# A nanobody against the HIRAN domain-containing protein of Leucothrix arctica

Let's begin with a phenylalanine. It sits in a loop near the start of our target, a HIRAN domain-containing protein from Leucothrix arctica, and offers its ring to any approaching binder. Nearby are a valine-rich strand and a lysine-rich turn.

Here is the target, possibly one domain of the full protein: MKEYFNFEIPENFRVYEKEFGIEGIQDKKDNFMKVLKKDAVVAFTLRADPTNPNDPNAIAIFAKRKGFFGQVERPIGYLPKKISSHILKTELLSFLMIRPRKLYIGDDNYIGFSFDILGRKDTFKQYKNAS

And here is the starting nanobody: QVKLEESGGGLVQAGRSLRLSCAASEHLSSALALGWFRQAPGKERESVAVINRIFNSTSYADSVKGRFTISRDNAKKTLYLQMNSLKPEDTAVYYCAAQSFGGEDFDSWGQGTQVTVSS

Folding the sequences together gives this model.
């Protein structure tokens, strides 16, 4: 299965980080399969994970499914370390959006999922300058 | 936030068809999901038909499968519900709804259009 997305960017938003691959999704395949179903509504959110023993700057991507059989919310992976570290320096995390770009599911259930980070146009200079 | 407005409701005999329209103030492609819901008097609002943009797929309530079809026209910014073989139990106020790209649930709703199916 291979799907490409080009959701329109909301008014006053722009791309902050372009088309990066989600990290650690292979270790969370069961969560992915429980949440990302064809017959359900799905949302994606970002959540800091400061208790992560391998990276105190980790930011998880959560997927939430809401459908006829109830609700499920699970982490499906992480932002790349450099992007997570940068976002936390900016203190803009709660204002950012995550935008799906490409979903690939291969023969051995290998999962590739890529996203953009979107943010407001009026905070883009603040975002870039923190790097 | 997209503004939504339903039209096409009315009184119709059982067995007949009706097509609902939902005009949107913004492009439908900015919505993560699109759907039709309905609420009969004294009952909770229920999902009727939903488009999932991640899988580009549709789902229907069991009570309407094979009779109702959701569709859209992006150029006209319009969502449709074709309702065939209508039954008295389909009587309800019908709402169109959208999930904003950043929303966790449906967060934009029309004001509704009444559909009444007489036996």
């Amino acid at each position: 299965m291979k799907e490409y997305f080009n959701f329109e960017i909301p008014e006053n938003f722009r791309v902050y980080e372009k088309e990066f691959g989600i990290e650690g999704i292979q270790d969370k395949k069961d969560n992915f399969m429980k949440v990302l179903k064809k017959d359900a509504v799905v949302a994606f959110t970002l959540r800091a994970d400061p208790t992560n023993p391998n990276d105190p700057n980790a930011i998880a991507i959560f997927a939430k499914r809401k459908g006829f059989f109830g609700q499920v919310e699970r982490p499906i992976g992480y932002l790349p370390k450099k992007i997570s570290s940068h976002i936390l320096k900016t203190e803009l995390l709660s204002f950012l959006m995550i935008r799906p770009r490409k979903l690939y599911i291969g023969d051995d259930n290998y999962i590739g999922f890529s996203f953009d980070i979107l943010g407001r146009k009026d905070t883009f200079k603040q975002y870039k300058n923190a790097s | 936030q997209v503004k939504l407005e339903e039209s096409g409701g009315g009184l119709v005999q059982a067995g007949r068809s009706l097509r609902l329209s939902c005009a949107a103030s913004e492009h439908l492609s900015s919505a993560l999901a699109l759907g039709w819901f309905r609420q009969a008097p004294g009952k909770e609002r229920e999902s009727v038909a939903v488009i999932n943009r991640i899988f580009n797929s549709t789902s229907y309530a069991d009570s309407v499968k094979g009779r109702f079809t959701i569709s859209r026209d992006n150029a006209k910014k319009t969502l449709y519900l074709q309702m065939n073989s209508l039954k008295p139990e389909d009587t309800a106020v019908y709402y169109c709804a959208a999930q904003s790209f950043g929303g966790e649930d449906f967060d934009s709703w029309g004001q509704g259009t009444q559909v009444t199916v007489s036996s």

None of these binders has been made or assayed; structures and binding effects alike are predictions. Numbering runs sequentially along each chain, with no antibody scheme.

Our phenylalanine is the target's Phe7. Around it gather the nanobody's three binding loops, CDR1, CDR2 and CDR3, which also reach the target's strand from Ala40 to Phe44. A script picks the substitutions, all in the binder. Each mutant is built on the running best and compared with it, beginning with the starting design.

## p.Phe55Tyr + p.Gly103Asn

In CDR2, Phe55 rests against the target's Met1, Leu36, Lys37, Lys38 and Leu103. The binder's Gly103, in CDR3, grazes target Ala43. Predicted affinity decreases, and the model cannot place this mutant reliably. A hydroxyl may suit that greasy patch poorly, but we cannot separate the two substitutions.

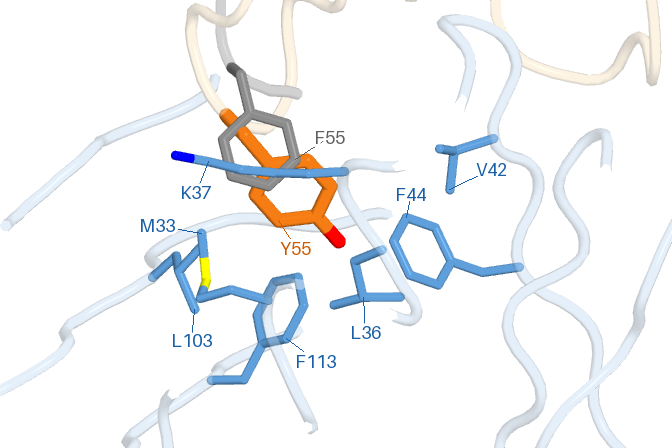
Here is p.Phe55Tyr near target Leu36, Lys37 and Leu103, with the old side chain gray, the new one orange and the target's residues blue. In every panel, a dashed line is a polar contact in that particular model; some don't hold up in repeat predictions, and the text doesn't count them.

## p.Ser29Asp

Ser29, in CDR1, hydrogen-bonds to the target's Glu8. With aspartate, predicted affinity is essentially unchanged, so we keep the starting design. Asp29 loses the bond and only brushes target Phe7, while the binder's Ser30 now meets Glu8. That hydrogen bond seems dispensable.

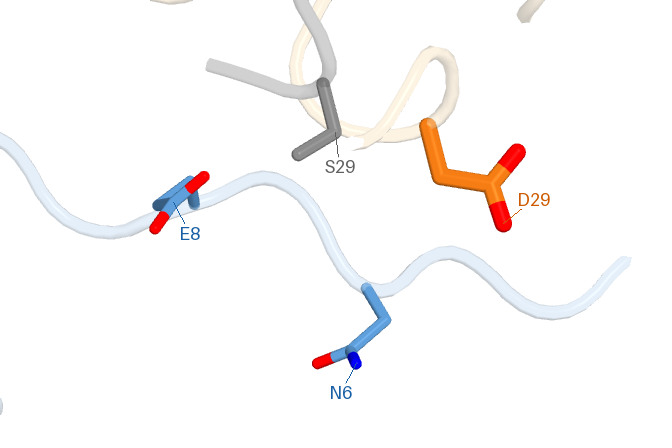
We see p.Ser29Asp beside target Asn6 and Glu8.

## p.Ser29Trp + p.Arg53Phe

Again we replace the serine bonded to target Glu8, along with CDR2's Arg53, which leans on target Phe7. This mutant comes out behind in the prediction. Trp29 finds no lasting partner, and Phe53 merely skims target Phe5. The binder's Asn52 also loses its bond to the backbone of target Lys37. Perhaps neither ring is positioned to repay those losses.

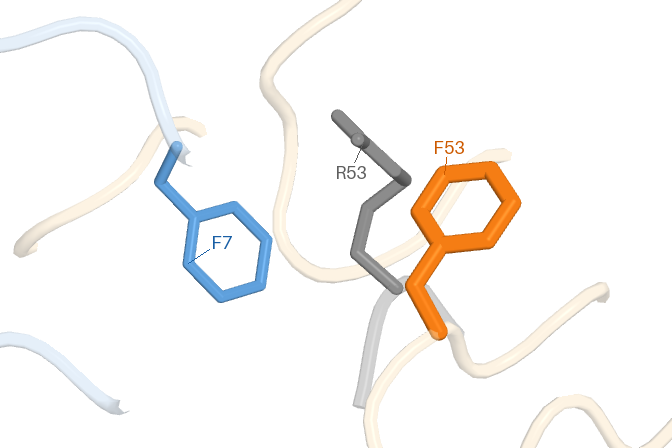
This view shows p.Arg53Phe with target Phe7.

## p.Gln99Gly + p.Phe101Ser

Now to CDR3. Gln99 lightly touches the target's Val41, Val42 and Ala43, while Phe101 lies among its Phe7, Pro10, Met97, Ile98, Arg99, Pro100 and Leu118. The pair is predicted to weaken binding greatly, and no dependable pose emerges. Stripping both side chains down probably leaves hydrophobic target surface uncovered.

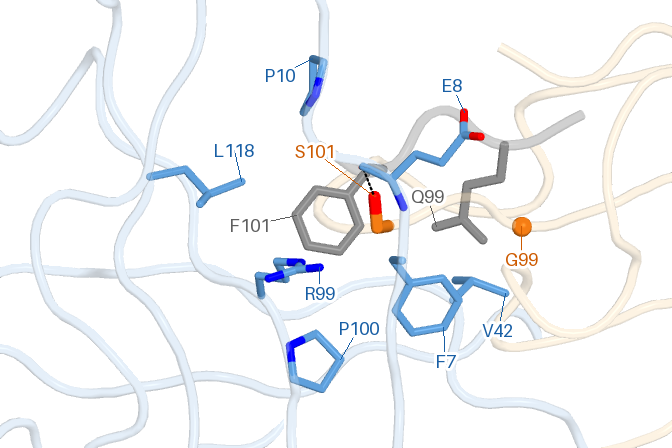
Here p.Gln99Gly + p.Phe101Ser appears with target Phe7, Pro10, Val42 and Leu118.

## p.Ser29Pro + p.Leu32Val + p.Ser59Gly

Ser29 bonds to target Glu8, its CDR1 neighbor Leu32 contacts target Phe7, and Ser59 in CDR2 rests on target Asp39. The prediction comes out about level, and the running best stays. Val32 still reaches Phe7, whereas Pro29 and Gly59 make only glancing contact. A smaller hydrophobic residue can apparently do the job at 32.

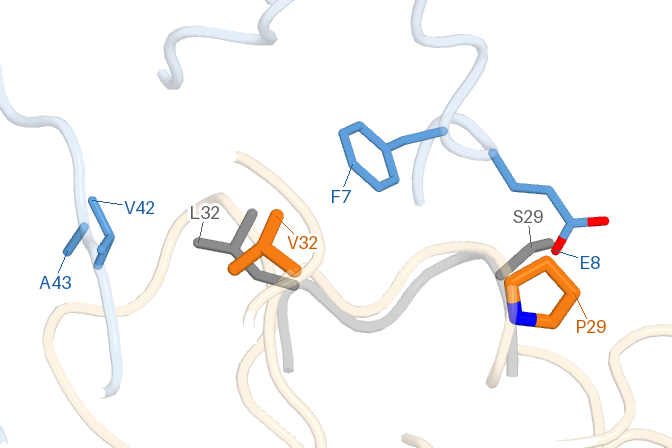
We see p.Ser29Pro + p.Leu32Val near target Phe7, Glu8 and Val42.

## p.Phe55Ile + p.Gln99Met + p.Phe101Trp

Phe55 covers the target's Leu36 patch, Gln99 skirts its Val41, and Phe101 occupies the site by its Phe7 and Pro10. This mutant is far less likely to bind, by the model, which finds no convincing arrangement. All the replacements are hydrophobic, so shape may be the trouble, though we cannot say where.

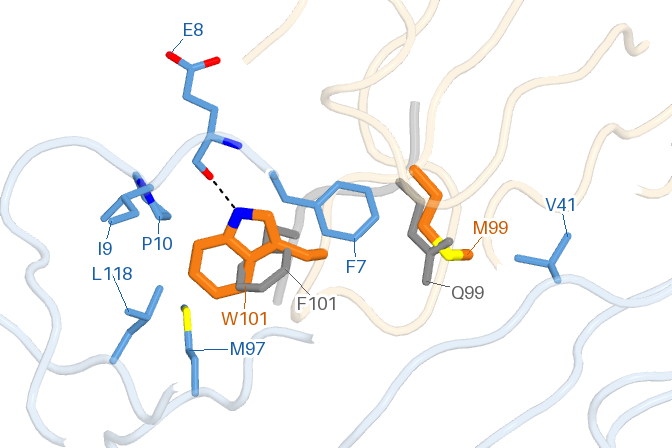
This is p.Gln99Met + p.Phe101Trp with target Phe7, Pro10, Val41 and Met97.

## p.Leu32Lys + p.Ile54Thr

Leu32 touches target Phe7, and CDR2's Ile54 nestles among the target's Phe5, Phe7, Phe44 and Pro100. Predicted affinity decreases sharply, leaving no trustworthy pose. A charge and a hydroxyl are plausibly poor company for this aromatic cluster, and either could be responsible.

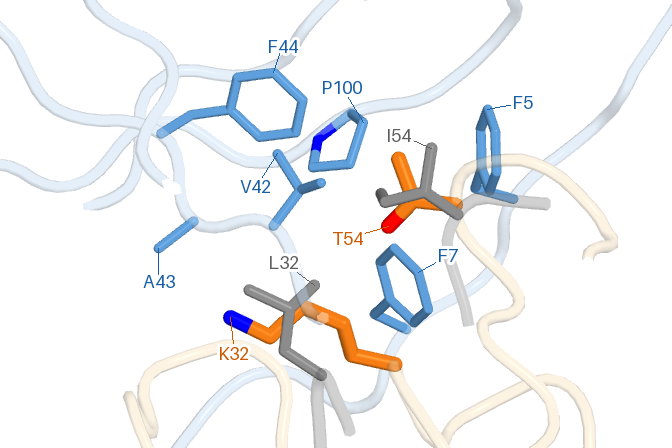
Here is p.Leu32Lys + p.Ile54Thr by target Phe5, Phe7, Phe44 and Pro100.

## p.Ala33Val + p.Asn52Glu

Ala33, in CDR1, sits against target Val41. Asn52, in CDR2, hydrogen-bonds to the backbone of target Lys37 and Ala40. The mutant falls far behind in the prediction, with its placement uncertain. Glutamate is longer and cannot donate hydrogen bonds as an amide does, which may explain it, although valine could also crowd the strand.

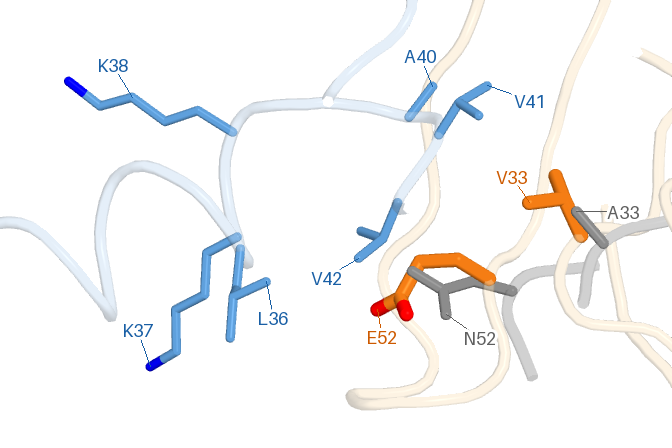
We see p.Ala33Val + p.Asn52Glu with target Lys37, Ala40 and Val41.

## p.Ser30Lys

Ser30, in CDR1, hardly reaches the target's Glu8. Lysine leaves predicted binding about where it was, and is not kept. Lys30 does lie against Glu8, though without a salt bridge, and binder Asn52 loses its bonds to the target backbone. Gain and loss may cancel.

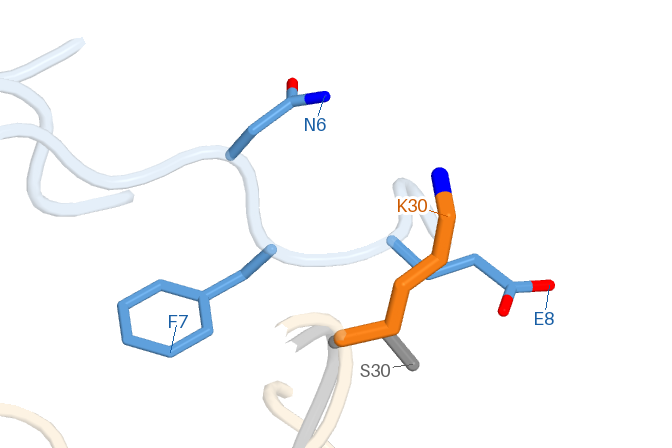
This shows p.Ser30Lys near target Phe7 and Glu8, with the old binder laid onto the new pose.

## p.Phe55Leu + p.Phe101Leu

We return to Phe55, by the target's Met1 and Leu36, and Phe101, by its Phe7 and Pro10. Predicted affinity increases, and this mutant becomes the running best.

Leu55 retains the target's Met1, Leu36, Lys37 and Lys38, while Leu101 keeps its Phe7, Pro10 and Arg99. Notice that each touches less than the ring did. The binder's Gln99, however, now settles onto target Val41. Leucines may let the loops seat better while staying hydrophobic, but the credit belongs to the pair.

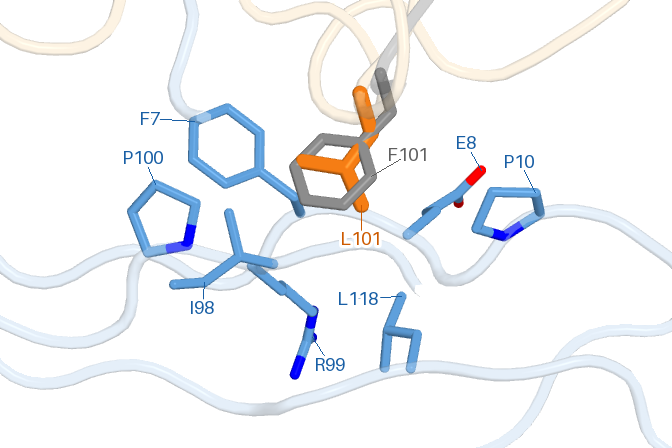
Here is p.Phe101Leu among target Phe7, Pro10, Arg99 and Leu118.

## p.Gln99Asn

Gln99 now contacts target Val41 and hydrogen-bonds to the backbone of Val42. Shortening it by one carbon is predicted to weaken binding severely, and the pose becomes unreliable. Asparagine probably offers too little nonpolar surface to these valines while holding its amide in an awkward place.

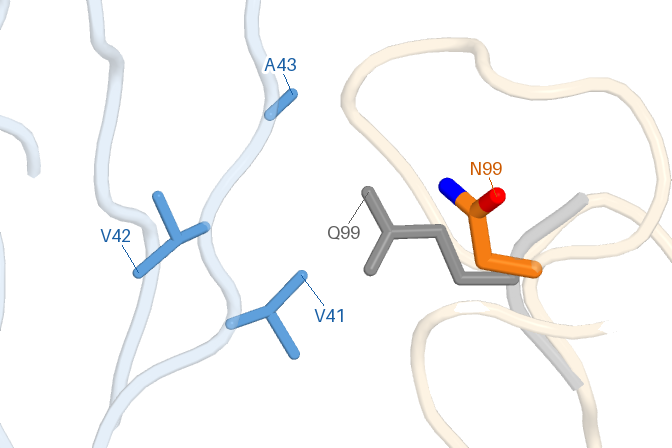
We see p.Gln99Asn by target Val41, Val42 and Ala43, with the mutant laid onto the earlier design's pose.

## p.Ser29Val + p.Leu101Trp + p.Gly103Arg

Here Ser29 skims the target's Phe7 loop, Leu101 contacts its Phe7, Pro10 and Arg99, and Gly103 brushes its Ala43. The model sees no real difference, so the running best stands.

Trp101 adds the target's Met97 and Leu118 and bonds to the Glu8 backbone, while Val29 and Arg103 stay marginal. Elsewhere, binder Arg53 lets go of target Phe7. So tryptophan can fit here, yet broader contact need not improve the prediction.

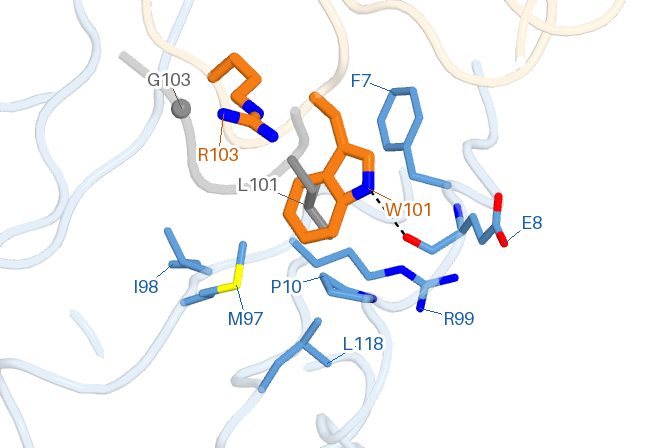
This is p.Leu101Trp + p.Gly103Arg with target Phe7, Glu8, Met97 and Leu118.

## p.Gln99Ile

Back to Gln99, which lies on target Val41 and bonds to the Val42 backbone. Isoleucine comes out ahead in the prediction, giving us a new running best.

Ile99 keeps Val41 and gives up the hydrogen bond. The binder's Leu32 gains target Ala43 and Pro100, although its Glu104 loses a salt bridge to target Lys64. A branched hydrophobic side chain seems to suit this strand better than an amide does.

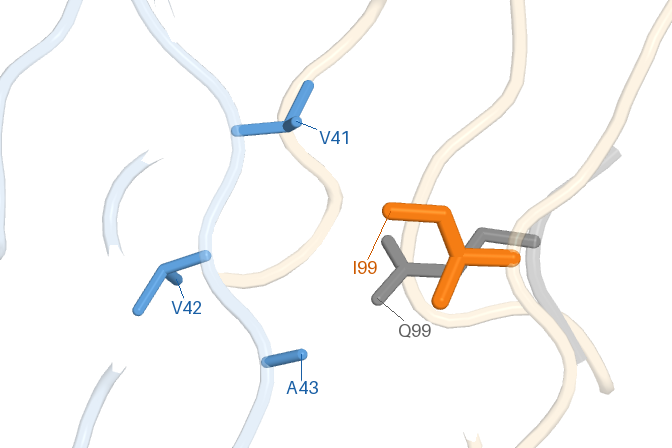
Here is p.Gln99Ile beside target Val41, Val42 and Ala43.

## p.Arg53Trp + p.Leu101Glu + p.Gly103Leu

Arg53 and Leu101 both touch target Phe7, Leu101 also meets target Arg99, and Gly103 grazes target Ala43 and Phe44. Predicted affinity drops steeply, and the model settles on no credible complex. Glutamate in a largely hydrophobic site is a natural suspect, even with an arginine nearby, but the added bulk at 53 and 103 could contribute.

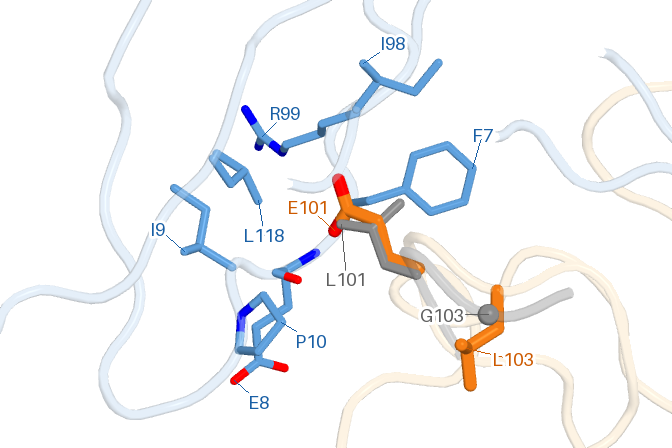
We see p.Leu101Glu + p.Gly103Leu near target Phe7, Pro10 and Arg99, with the mutant laid onto the earlier design's pose.

## p.Ser57Thr

Ser57, in CDR2, rests on target Lys38 and hydrogen-bonds to its backbone. With threonine the design is less likely to bind, by the model. Thr57 keeps the bond but loses the packing, and binder Asn52 loses its hold on target Lys37 and Val41. In this setting, the extra methyl may nudge CDR2 out of place.

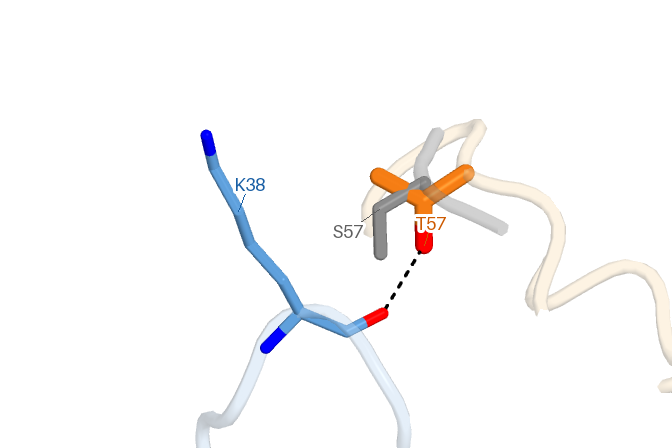
This view shows p.Ser57Thr with target Lys38.

## p.Ala31Val + p.Ser57Thr + p.Gly103Ala

Ala31, in CDR1, just reaches target Phe7. Ser57 is bonded to the target's Lys38 backbone, and Gly103 skims its Ala43 and Phe44. Together, these substitutions are predicted to strengthen binding, and all are carried into the running best.

Thr57 now bonds to the backbone of target Lys37, and binder Asn52 gains a bond to that of Leu36. Val31 still only grazes the target, and Ala103 makes no consistent contact, so their own contacts don't explain the gain. Since threonine alone lowered the prediction, one or both presumably act indirectly, perhaps through loop shape.

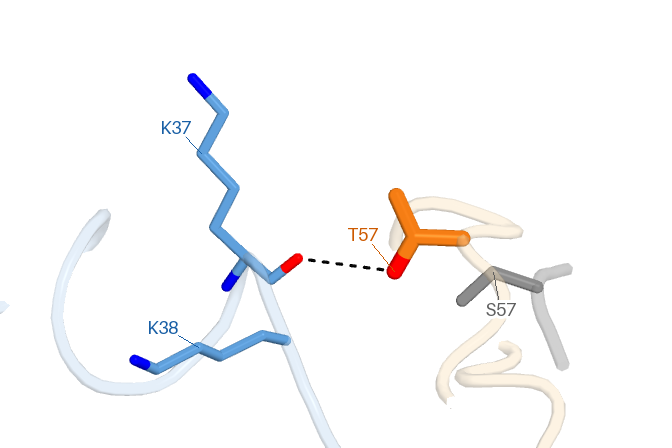
Here is p.Ser57Thr with target Lys37 and Lys38.

## p.Asn52His

Asn52 now hydrogen-bonds to the backbone of target Leu36 and Asp39. Histidine lands far behind in the prediction. His52 leans on target Ala40 without either bond, and the binder's Val50 loses that same alanine. The ring probably cannot reproduce the compact amide's geometry.

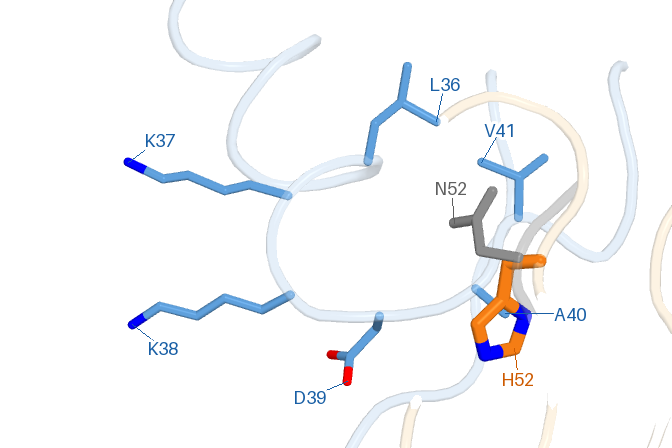
We see p.Asn52His beside target Leu36, Asp39 and Ala40.

## p.Glu104Leu

Glu104, in CDR3, touches target Ala43 and makes a backbone-to-backbone hydrogen bond with Val42. Predicted affinity holds about steady, and we keep the glutamate. Leu104 has only faint contact with either residue, suggesting that neither those contacts nor the charge is essential.

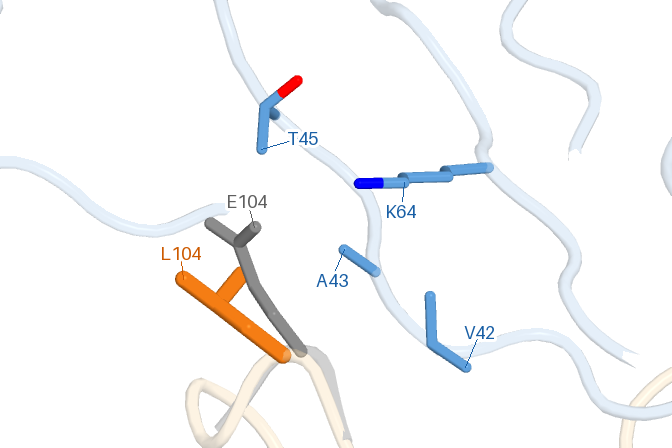
This is p.Glu104Leu near target Val42, Ala43 and Lys64.

## The overall best

Our best design carries p.Ala31Val + p.Phe55Leu + p.Ser57Thr + p.Gln99Ile + p.Phe101Leu + p.Gly103Ala. It comes out far ahead of the start in the prediction, with a confidently modelled interface.

Its sequence is: QVKLEESGGGLVQAGRSLRLSCAASEHLSSVLALGWFRQAPGKERESVAVINRILNTTSYADSVKGRFTISRDNAKKTLYLQMNSLKPEDTAVYYCAAISLGAEDFDSWGQGTQVTVSS

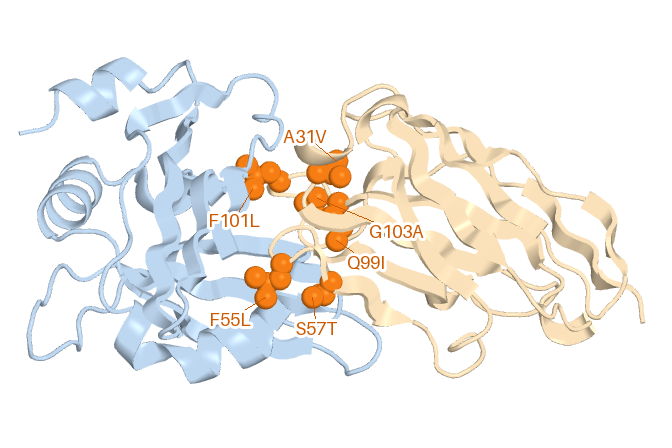
The whole final complex shows the target in pale blue, the binder in pale orange, and side chains that differ from the start as orange spheres.

## What this target wants

Come back to the target's Phe7. The predictions favor surrounding it with hydrophobic side chains, here the binder's Leu32, Ile54 and Leu101, with Ile54 also reaching target Phe5, Phe44 and Phe113. They favor leucine at binder position 55, against target Met1 and Leu36, and isoleucine at 99, against the target's valine-rich strand. The leucines at 55 and 101 earn their place as a pair.

Along the target backbone from Leu36 to Asp39, the model prefers small hydrogen-bonding residues: above all the binder's Asn52, supported by Ser59 and by Thr57, which is favored only in the company of Val31 and Ala103. At the edges, binder Asp105 pairs with target Lys66 and the framework rests on target Phe68, though we never vary the binder's Asp105 or framework. Binder positions 29, 30 and 104 accept some changes without predicted gain.

What should you avoid? The predictions argue most directly against histidine at binder position 52 and asparagine at 99. From combined substitutions, they also caution against glutamate at 52 and against charged or small polar residues at 32, 54 and 101. What they favor is a close hydrophobic fit around that phenylalanine, with compact polar groups holding the nearby backbone.